# Fitting a helical minibinder to a Clostridium esterase

The target is a GDSL-type esterase/lipase family protein from an unclassified Clostridium: MNIVCIGDSLTFGYGVNSNENWIHLVNSNLNLSLTNKGFNGDTTAGMLFRFYEDVTLNSPKYAFIMGGTNDFLLNYSVNNVIDNMESMLIEAKKNNIEVILGIQPAVIPQLANKYWMCSDYAKVNDRIQQYKNWLLTYSMQNSLIYINFYDVIQKSLLTYKENELYLDGIHLTSKGHKIMAETFITSLSSLK

The starting binder has 64 residues: MKTYEELFLEEIGNFFKYLERLFQGYLNNSDDDDDDGFEERFIEDLKELAEQIRKTFSRFLRRQ

A model of the two together, with the target as the first chain:
């Protein structure tokens, strides 16, 4: 079963070694073939632009789609992200590619302010949460598989410190990537 | 409905905004942390961004 994973730096694996990113870890632990098509800093418009070449031409069984964090960091609206996502969903459906939707984790404003240029990170998180609600509703209405990294990472922060899971308030540590891999595996266990 | 050309221009513009964020991150940390390998990470980030931009241009030119 092959899955093309299109996304941004959270898919690319920014800040960790290639053998530590969550896609590599999933490939090591399952009889799956995950292809990493993450671009650092990418927006959903960029993902839509390259969707045909990076996803459609590979004719995968599944496309895992996770994006929007960089859109919100650039102050794009939730509706702008939804429009781009719907265009990708239409392309996937047209080509008989099943979609798995990823729900990205929140950013940690205090850490992000230390390492990255000023942004209103509380507003970014508000938009991530609004977008999460859309992803959940859309997935349920359309019987799509979703992978809720947001809730799992939030729950993990009850046990782990922020700097154990986040490198810089946006990107995850190797431990954060391990949690993402475990979440992905658990969420897909019903597929066979 | 965004056209392919509109998406291309938006993506290129967003890569330059990302470059600005990388550079500001470098400036914010270059004075304080001279031995964390921050300069090396910054250069690797620039190399990856350049490759992403190259791929974006190549895609656009192929689909005219």
């Amino acid at each position: 079963m092959n899955i093309v994973c299109i996304g941004d730096s959270l898919t690319f694996g920014y800040g960790v070694n290639s053998n530590e990113n969550w896609i590599h870890l999933v490939n090591s632990n399952l009889n799956l073939s995950l292809t990493n098509k993450g671009f650092n800093g990418d927006t959903t418009a960029g993902m839509l632009f390259r969707f045909y070449e990076d996803v459609t031409l590979n004719s995968p069984k599944y496309a895992f789609i996770m994006g929007g964090t960089n859109d919100f960091l650039l102050n794009y609206s939730v509706n702008n992200v939804i429009d781009n996502m719907e265009s990708m969903l239409i392309e996937a459906k047209k080509n008989n590619i099943e979609v798995i939707l990823g729900i990205q984790p929140a950013v940690i404003p205090q850490l992000a302010n230390k390492y990255w240029m000023c942004s209103d990170y509380a507003k970014v998180n508000d938009r991530i949460q609004q977008y999460k609600n859309w992803l959940l509703t859309y997935s349920m209405q359309n019987s799509l598989i979703y992978i809720n990294f947001y809730d799992v990472i939030q729950k993990s922060l009850l046990t782990y410190k922020e700097n154990e899971l986040y490198l810089d308030g946006i990107h995850l540590t190797s431990k954060g990537h391990k949690i993402m891999a475990e979440t992905f595996i658990t969420s897909l266990s019903s597929l066979k | 409905m965004k056209t392919y050309e509109e998406l291309f221009l938006e993506e290129i513009g967003n890569f330059f905004k990302y470059l600005e964020r990388l550079f500001q991150g470098y400036l914010n940390n270059s004075d304080d942390d001279d031995d964390d390998g921050f300069e090396e990470r910054f250069i690797e980030d620039l190399k990856e961004l350049a490759e992403q931009i190259r791929k974006t241009f190549s895609r656009f030119l192929r689909r005219q």

The site runs from a helical patch around target F49, beside the acidic target E53 and D54, across a loop spanning target F39 to T43, to another loop carrying target W116. Binder helix 1 stretches from target F49 to W116, while helix 2 runs from target Y14 back to the helical patch. Below, residues belong to the binder unless marked as the target's.

Each variant is built from and compared with the incumbent, the best design so far. All structures and binding changes are computed predictions, unconfirmed by measurement.

## Along the two helices

Problem: What does E10N+E11H+Q52G+R63K do to the starting design?

Solution: The modelled interaction gets much weaker. N10 loses the glutamate's hydrogen bond to target Y76, and G52, with no side chain, gives up packing on target F39 and N40 and a bond to the latter's backbone. These losses may outweigh H11's new contact with target F49.

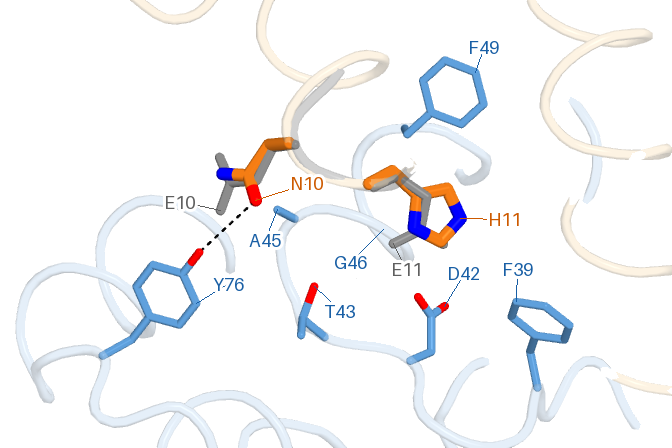
E11H and E10N near target D42, F49 and Y76, with old side chains gray, new ones orange and target residues blue. Each close-up shows one of several predicted models, with close polar atoms joined by dashes; the discussion ignores those that don't recur across predictions.

Problem: How does N28F+D45A fare?

Solution: It is predicted to be deleterious. D45 packs against and hydrogen-bonds to target Y14, which alanine only grazes. Position 28 is peripheral either way, making D45A the likelier cause.

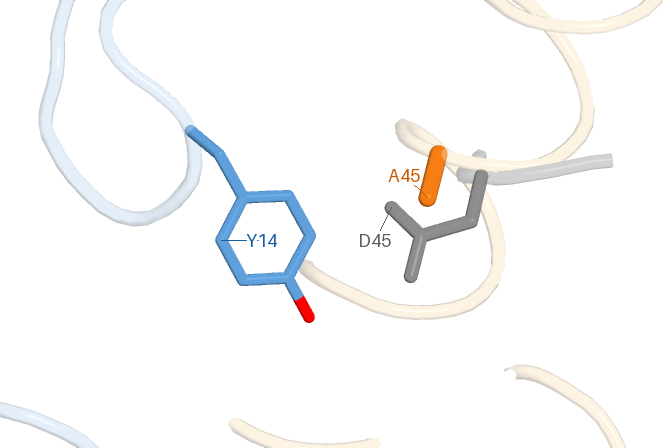
D45A beside target Y14.

Problem: What comes of E10Y+K17S+L22V+N29L, all in helix 1?

Solution: Predicted binding weakens. Positions 10 and 14 lose their hydrogen bonds to target Y76, and the shorter S17 and V22 hardly reach target L74 and W116. L29 gains packing on target Y115, apparently too little to compensate.

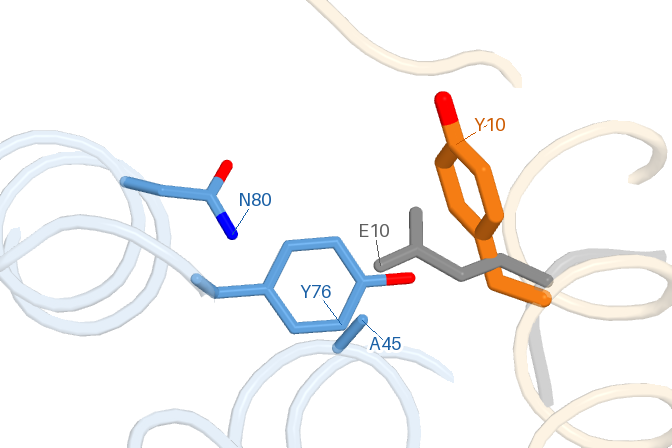
E10Y near target A45, Y76 and N80.

Problem: And the hydrophobic substitutions F8I+R21V+Q24M+F60V?

Solution: They are predicted to be strongly deleterious. I8 and V60 still meet target F49, but L7 loses it, F15 leaves target F39, and position 21 shifts from target L73 to W116. Removing two aromatic rings may loosen the surrounding packing.

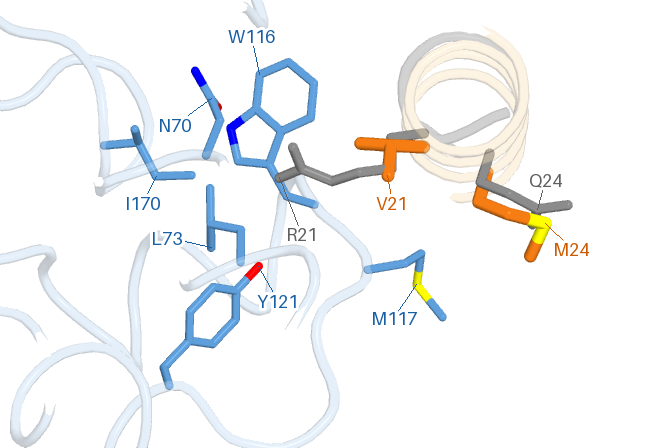
R21V and Q24M near target L73, W116 and M117.

Problem: Does L22V+R63I change anything?

Solution: Yes, the modelled interaction gets weaker. Valine again falls short of leucine's packing on target W116, suggesting that reach matters here. Position 63 loses only a glancing contact with target Y52.

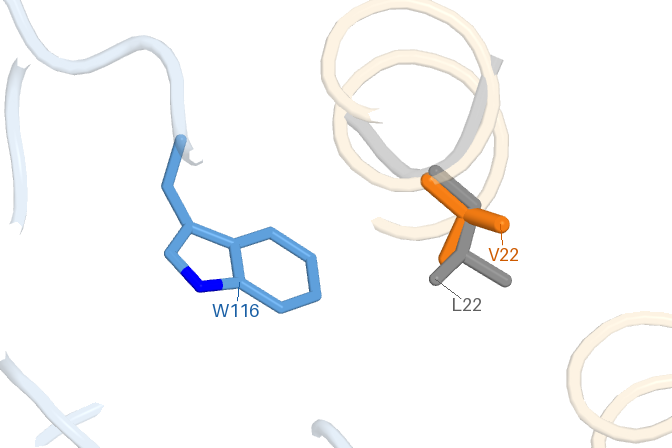
L22V beside target W116.

Problem: What happens with E11T+G25N?

Solution: The pair is predicted to be beneficial and becomes the incumbent. T11 keeps the contact with target G46 while removing a negative charge beside target D42, plausibly easing repulsion. Where glycine offered little, N25 hydrogen-bonds to the backbone of target Y115 and rests on target W116. Either mutation could be responsible.

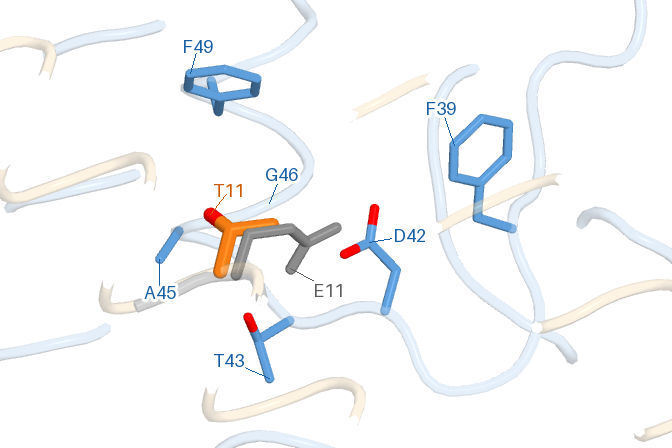
E11T near target D42 and G46.

## The helical patch and its surroundings

Problem: With T11 and N25 in place, how does R21M+F23I+R59Y+F60Y do?

Solution: The modelled interaction gets stronger, and all four mutations join the incumbent. Y59 trades arginine's salt bridges with target E53 and D54 for a hydrogen bond and added packing to the latter. Y60 settles against target F49, which F60 only brushed in the previous incumbent. M21 keeps target W116 but drops target L73 and M117, and I23 makes no lasting contact. The tyrosines are an attractive explanation, though neither is tested alone.

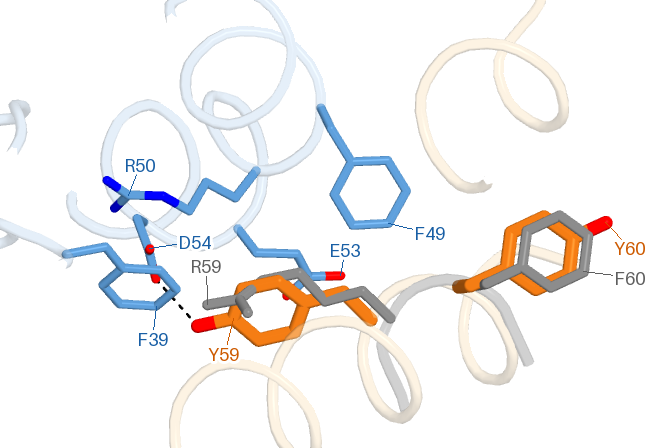
R59Y and F60Y near target F49, R50, E53 and D54.

Problem: What does L7F+F8N+E10D+Y59N do to this incumbent?

Solution: Predicted binding falls sharply. Positions 4, 8 and 59 all come off target F49, F7 loses target A45 and L48, and the shorter D10 misses the bond to target Y76. Small polar residues probably cover this hydrophobic patch poorly.

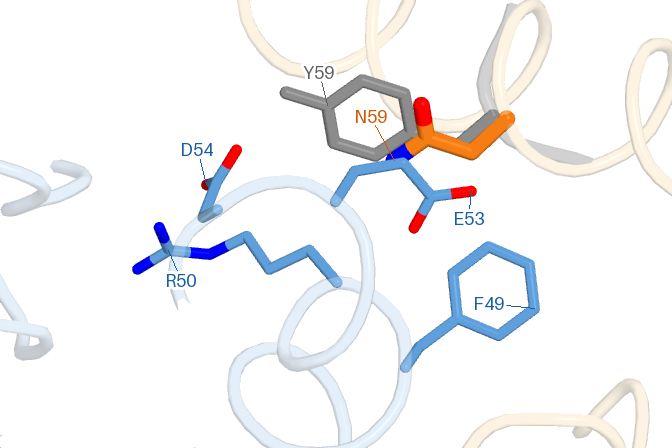
Y59N near target F49, E53 and D54.

Problem: How about F8E+Y18F+T56L+Y59K?

Solution: This variant is predicted to be highly deleterious. K59 merely skims target E53, giving up the tyrosine's broad footprint, and E8 puts a charge against the nonpolar target F49. Lacking a hydroxyl, F18 moves from target N40 and G41 to target N70, L73 and L74. Any of these could contribute.

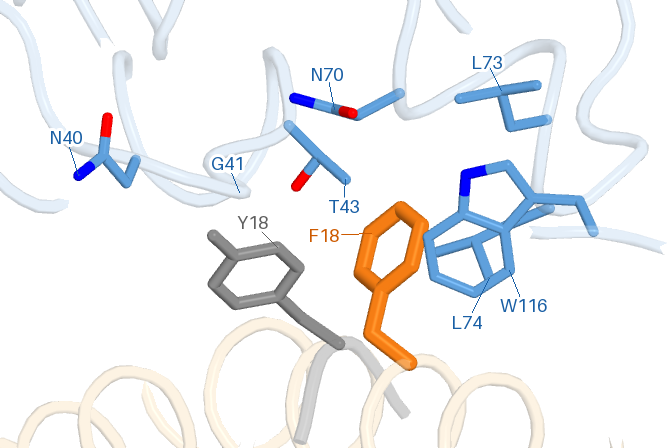
Y18F among target N40, G41, N70, L73 and L74.

## The tryptophan loop and the interface edges

Problem: Where does M21S+Q24F+K55E+T56N land?

Solution: It is predicted to be neutral, so the incumbent stays. S21 exchanges packing on target W116 for a backbone bond to target M117, while F24 spreads over target Y115 to M117. Positions 55 and 56 keep their partners. Gains and losses may cancel.

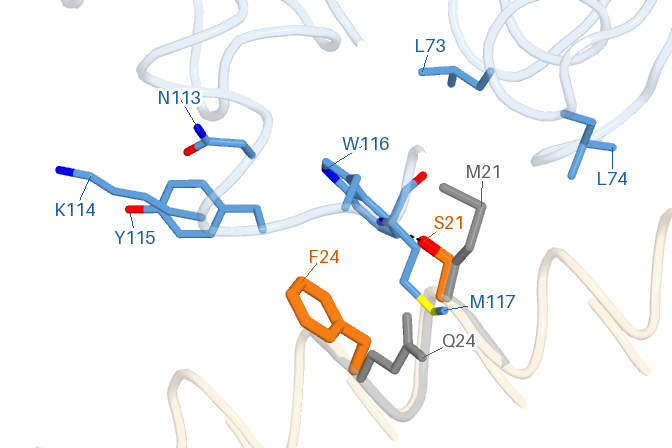
M21S and Q24F near target Y115, W116 and M117.

Problem: What is the effect of G13E+F15Q+N25H+R41Q?

Solution: The modelled interaction is about the same. H25 packs as asparagine did and adds a backbone bond to target Y115, perhaps offsetting the loss of F15's contacts with target F39 and D42. Positions 13 and 41 make little or no contact.

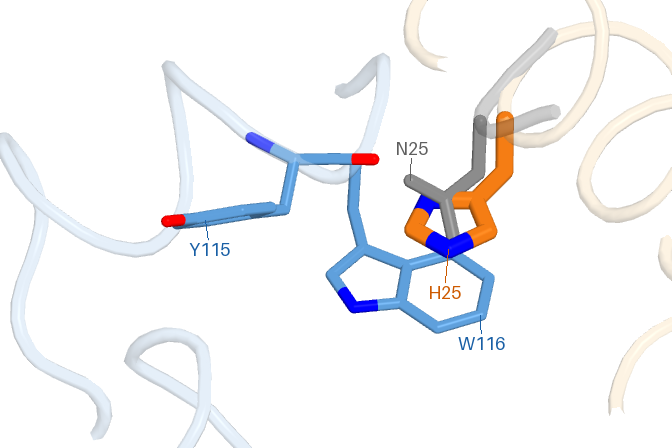
N25H beside target Y115 and W116.

Problem: How does Y4F+T11R+N29R+Y59T compare?

Solution: Computed binding is weaker. R11 forms a salt bridge with target D42 but also sits near the positive target R50. Meanwhile T59 loses target R50 and D54, and R29 leaves target Y115. A new ion pair need not pay for losses elsewhere.

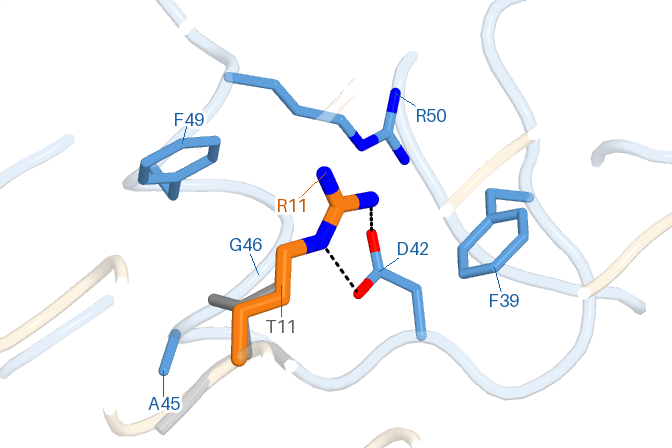
T11R near target D42, F49 and R50.

Problem: Does S30A+S58G matter?

Solution: The prediction is neutral. Neither loop position 30 nor helix 2 position 58 steadily touches the target, before or after, which probably explains the indifference.

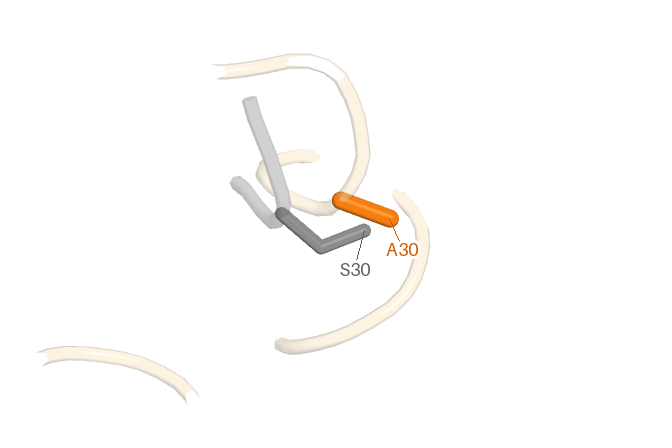
S30A, with no target residue close enough to be drawn.

## Across the binding face

Problem: What follows from K17Q+Y18H+D45S+Y60R?

Solution: The modelled interaction becomes far weaker. Q17 retains target L74, but H18 abandons target N40 and G41 for target W116, and R60 scarcely meets target F49. Like alanine earlier, S45 loses the hydrogen bond to target Y14. The cost may be spread across the site.

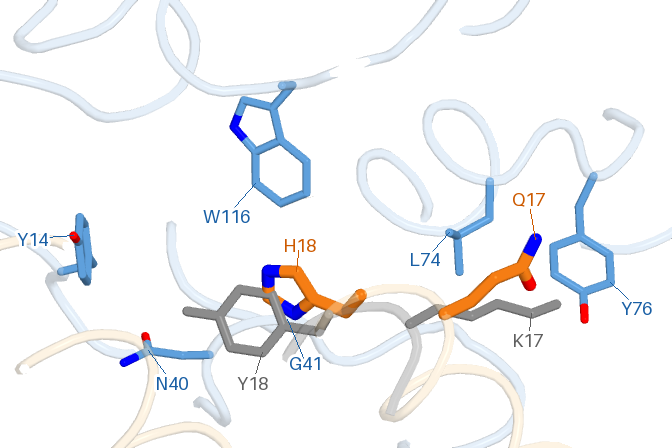
Y18H and K17Q near target N40, G41, L74 and W116.

Problem: How does L7M+L22F+R41A+Q52K turn out?

Solution: A strongly deleterious effect is predicted. M7 loses target A45, and K52 lacks glutamine's bond to the backbone of target N40. F22 stays on target W116, but M21 comes off it, and Y60 leaves target F49. The new shapes may disturb the wider fit.

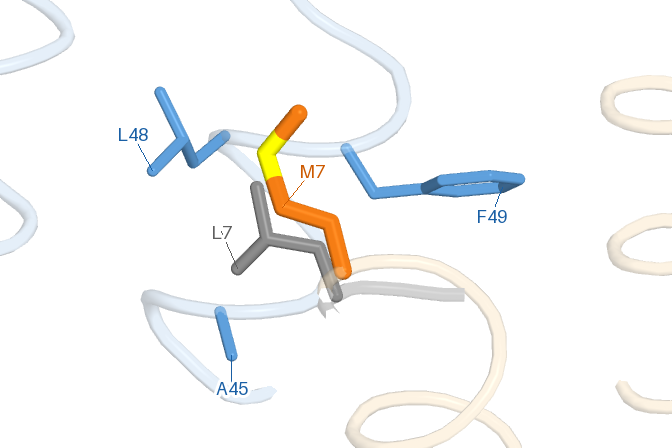
L7M beside target A45, L48 and F49.

Problem: What about E20L+R41Q?

Solution: Predicted binding holds steady, and the incumbent remains. Position 20 has no stable target partner, and position 41 only grazes target Y14 with either side chain, so these charges seem dispensable.

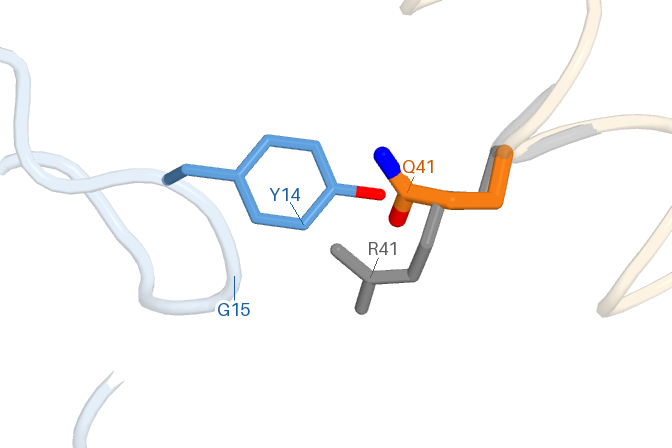
R41Q near target Y14 and G15.

Problem: What do the conservative swaps F8I+D45E+Y59W+R62K bring?

Solution: They are predicted to be deleterious. W59 keeps much of the tyrosine's packing but loses target D54, and K62 drops the salt bridge to target E53. E45 switches its hydrogen bond from target Y14 to N40, while I8 stays on target F49. Similar chemistry does not guarantee the same geometry.

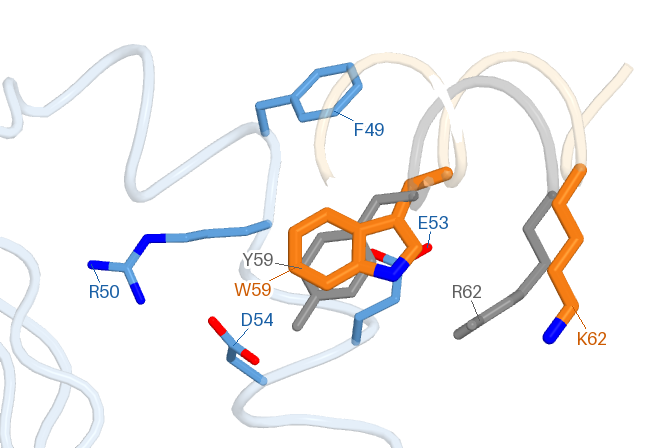
Y59W and R62K near target F49, R50, E53 and D54.

Problem: How does F8R+F15H+N25M+Y59Q perform?

Solution: The modelled interaction weakens. Q59 bonds to the backbone of target F49 but loses target R50 and D54, and H15 lets go of target F39 and D42. M25 preserves its packing, while R8 brings a possibly unwelcome charge to target F49.

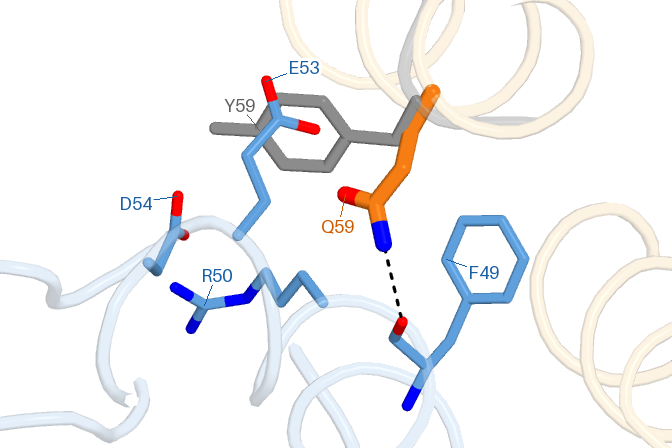
Y59Q near target F49, R50, E53 and D54.

## What this target wants from a binder

The best design overall carries E11T+R21M+F23I+G25N+R59Y+F60Y and has a confidently predicted interface: MKTYEELFLETIGNFFKYLEMLIQNYLNNSDDDDDDGFEERFIEDLKELAEQIRKTFSYYLRRQ

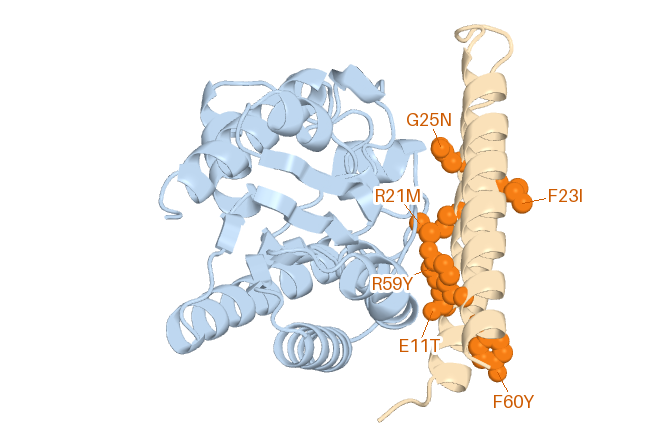
The final complex, with the target pale blue, the binder pale orange and side chains that differ from the start as orange spheres.

Because mutations always come in groups, preferences at single positions are inferences. The predictions favor a largely aromatic and hydrophobic cover for target F49, built from Y4, L7, F8, Y59 and Y60. Tyrosine seems especially suited to position 59, combining a ring for packing with a hydroxyl for target D54, and every variant that replaces it fares worse. Nearby, R62 supplies a positive partner for target E53.

Elsewhere, the models favor polar side chains of particular reach: E10 and N14 for target Y76, D45 for target Y14, and Q52 for the backbone of target N40, with Y18 packed alongside. Between target D42 and R50, they lean toward a small, uncharged residue at position 11. At target W116, they favor leucine at 22 and a side chain at 25 long enough to make contact, such as asparagine or histidine.

Positions 13, 20, 30, 41 and 58 look tolerant of the changes tried. The predictions argue against stripping aromatic rings from around target F49, shortening residues 10, 22, 45 or 52, and giving up an established hydrogen bond for a merely similar side chain.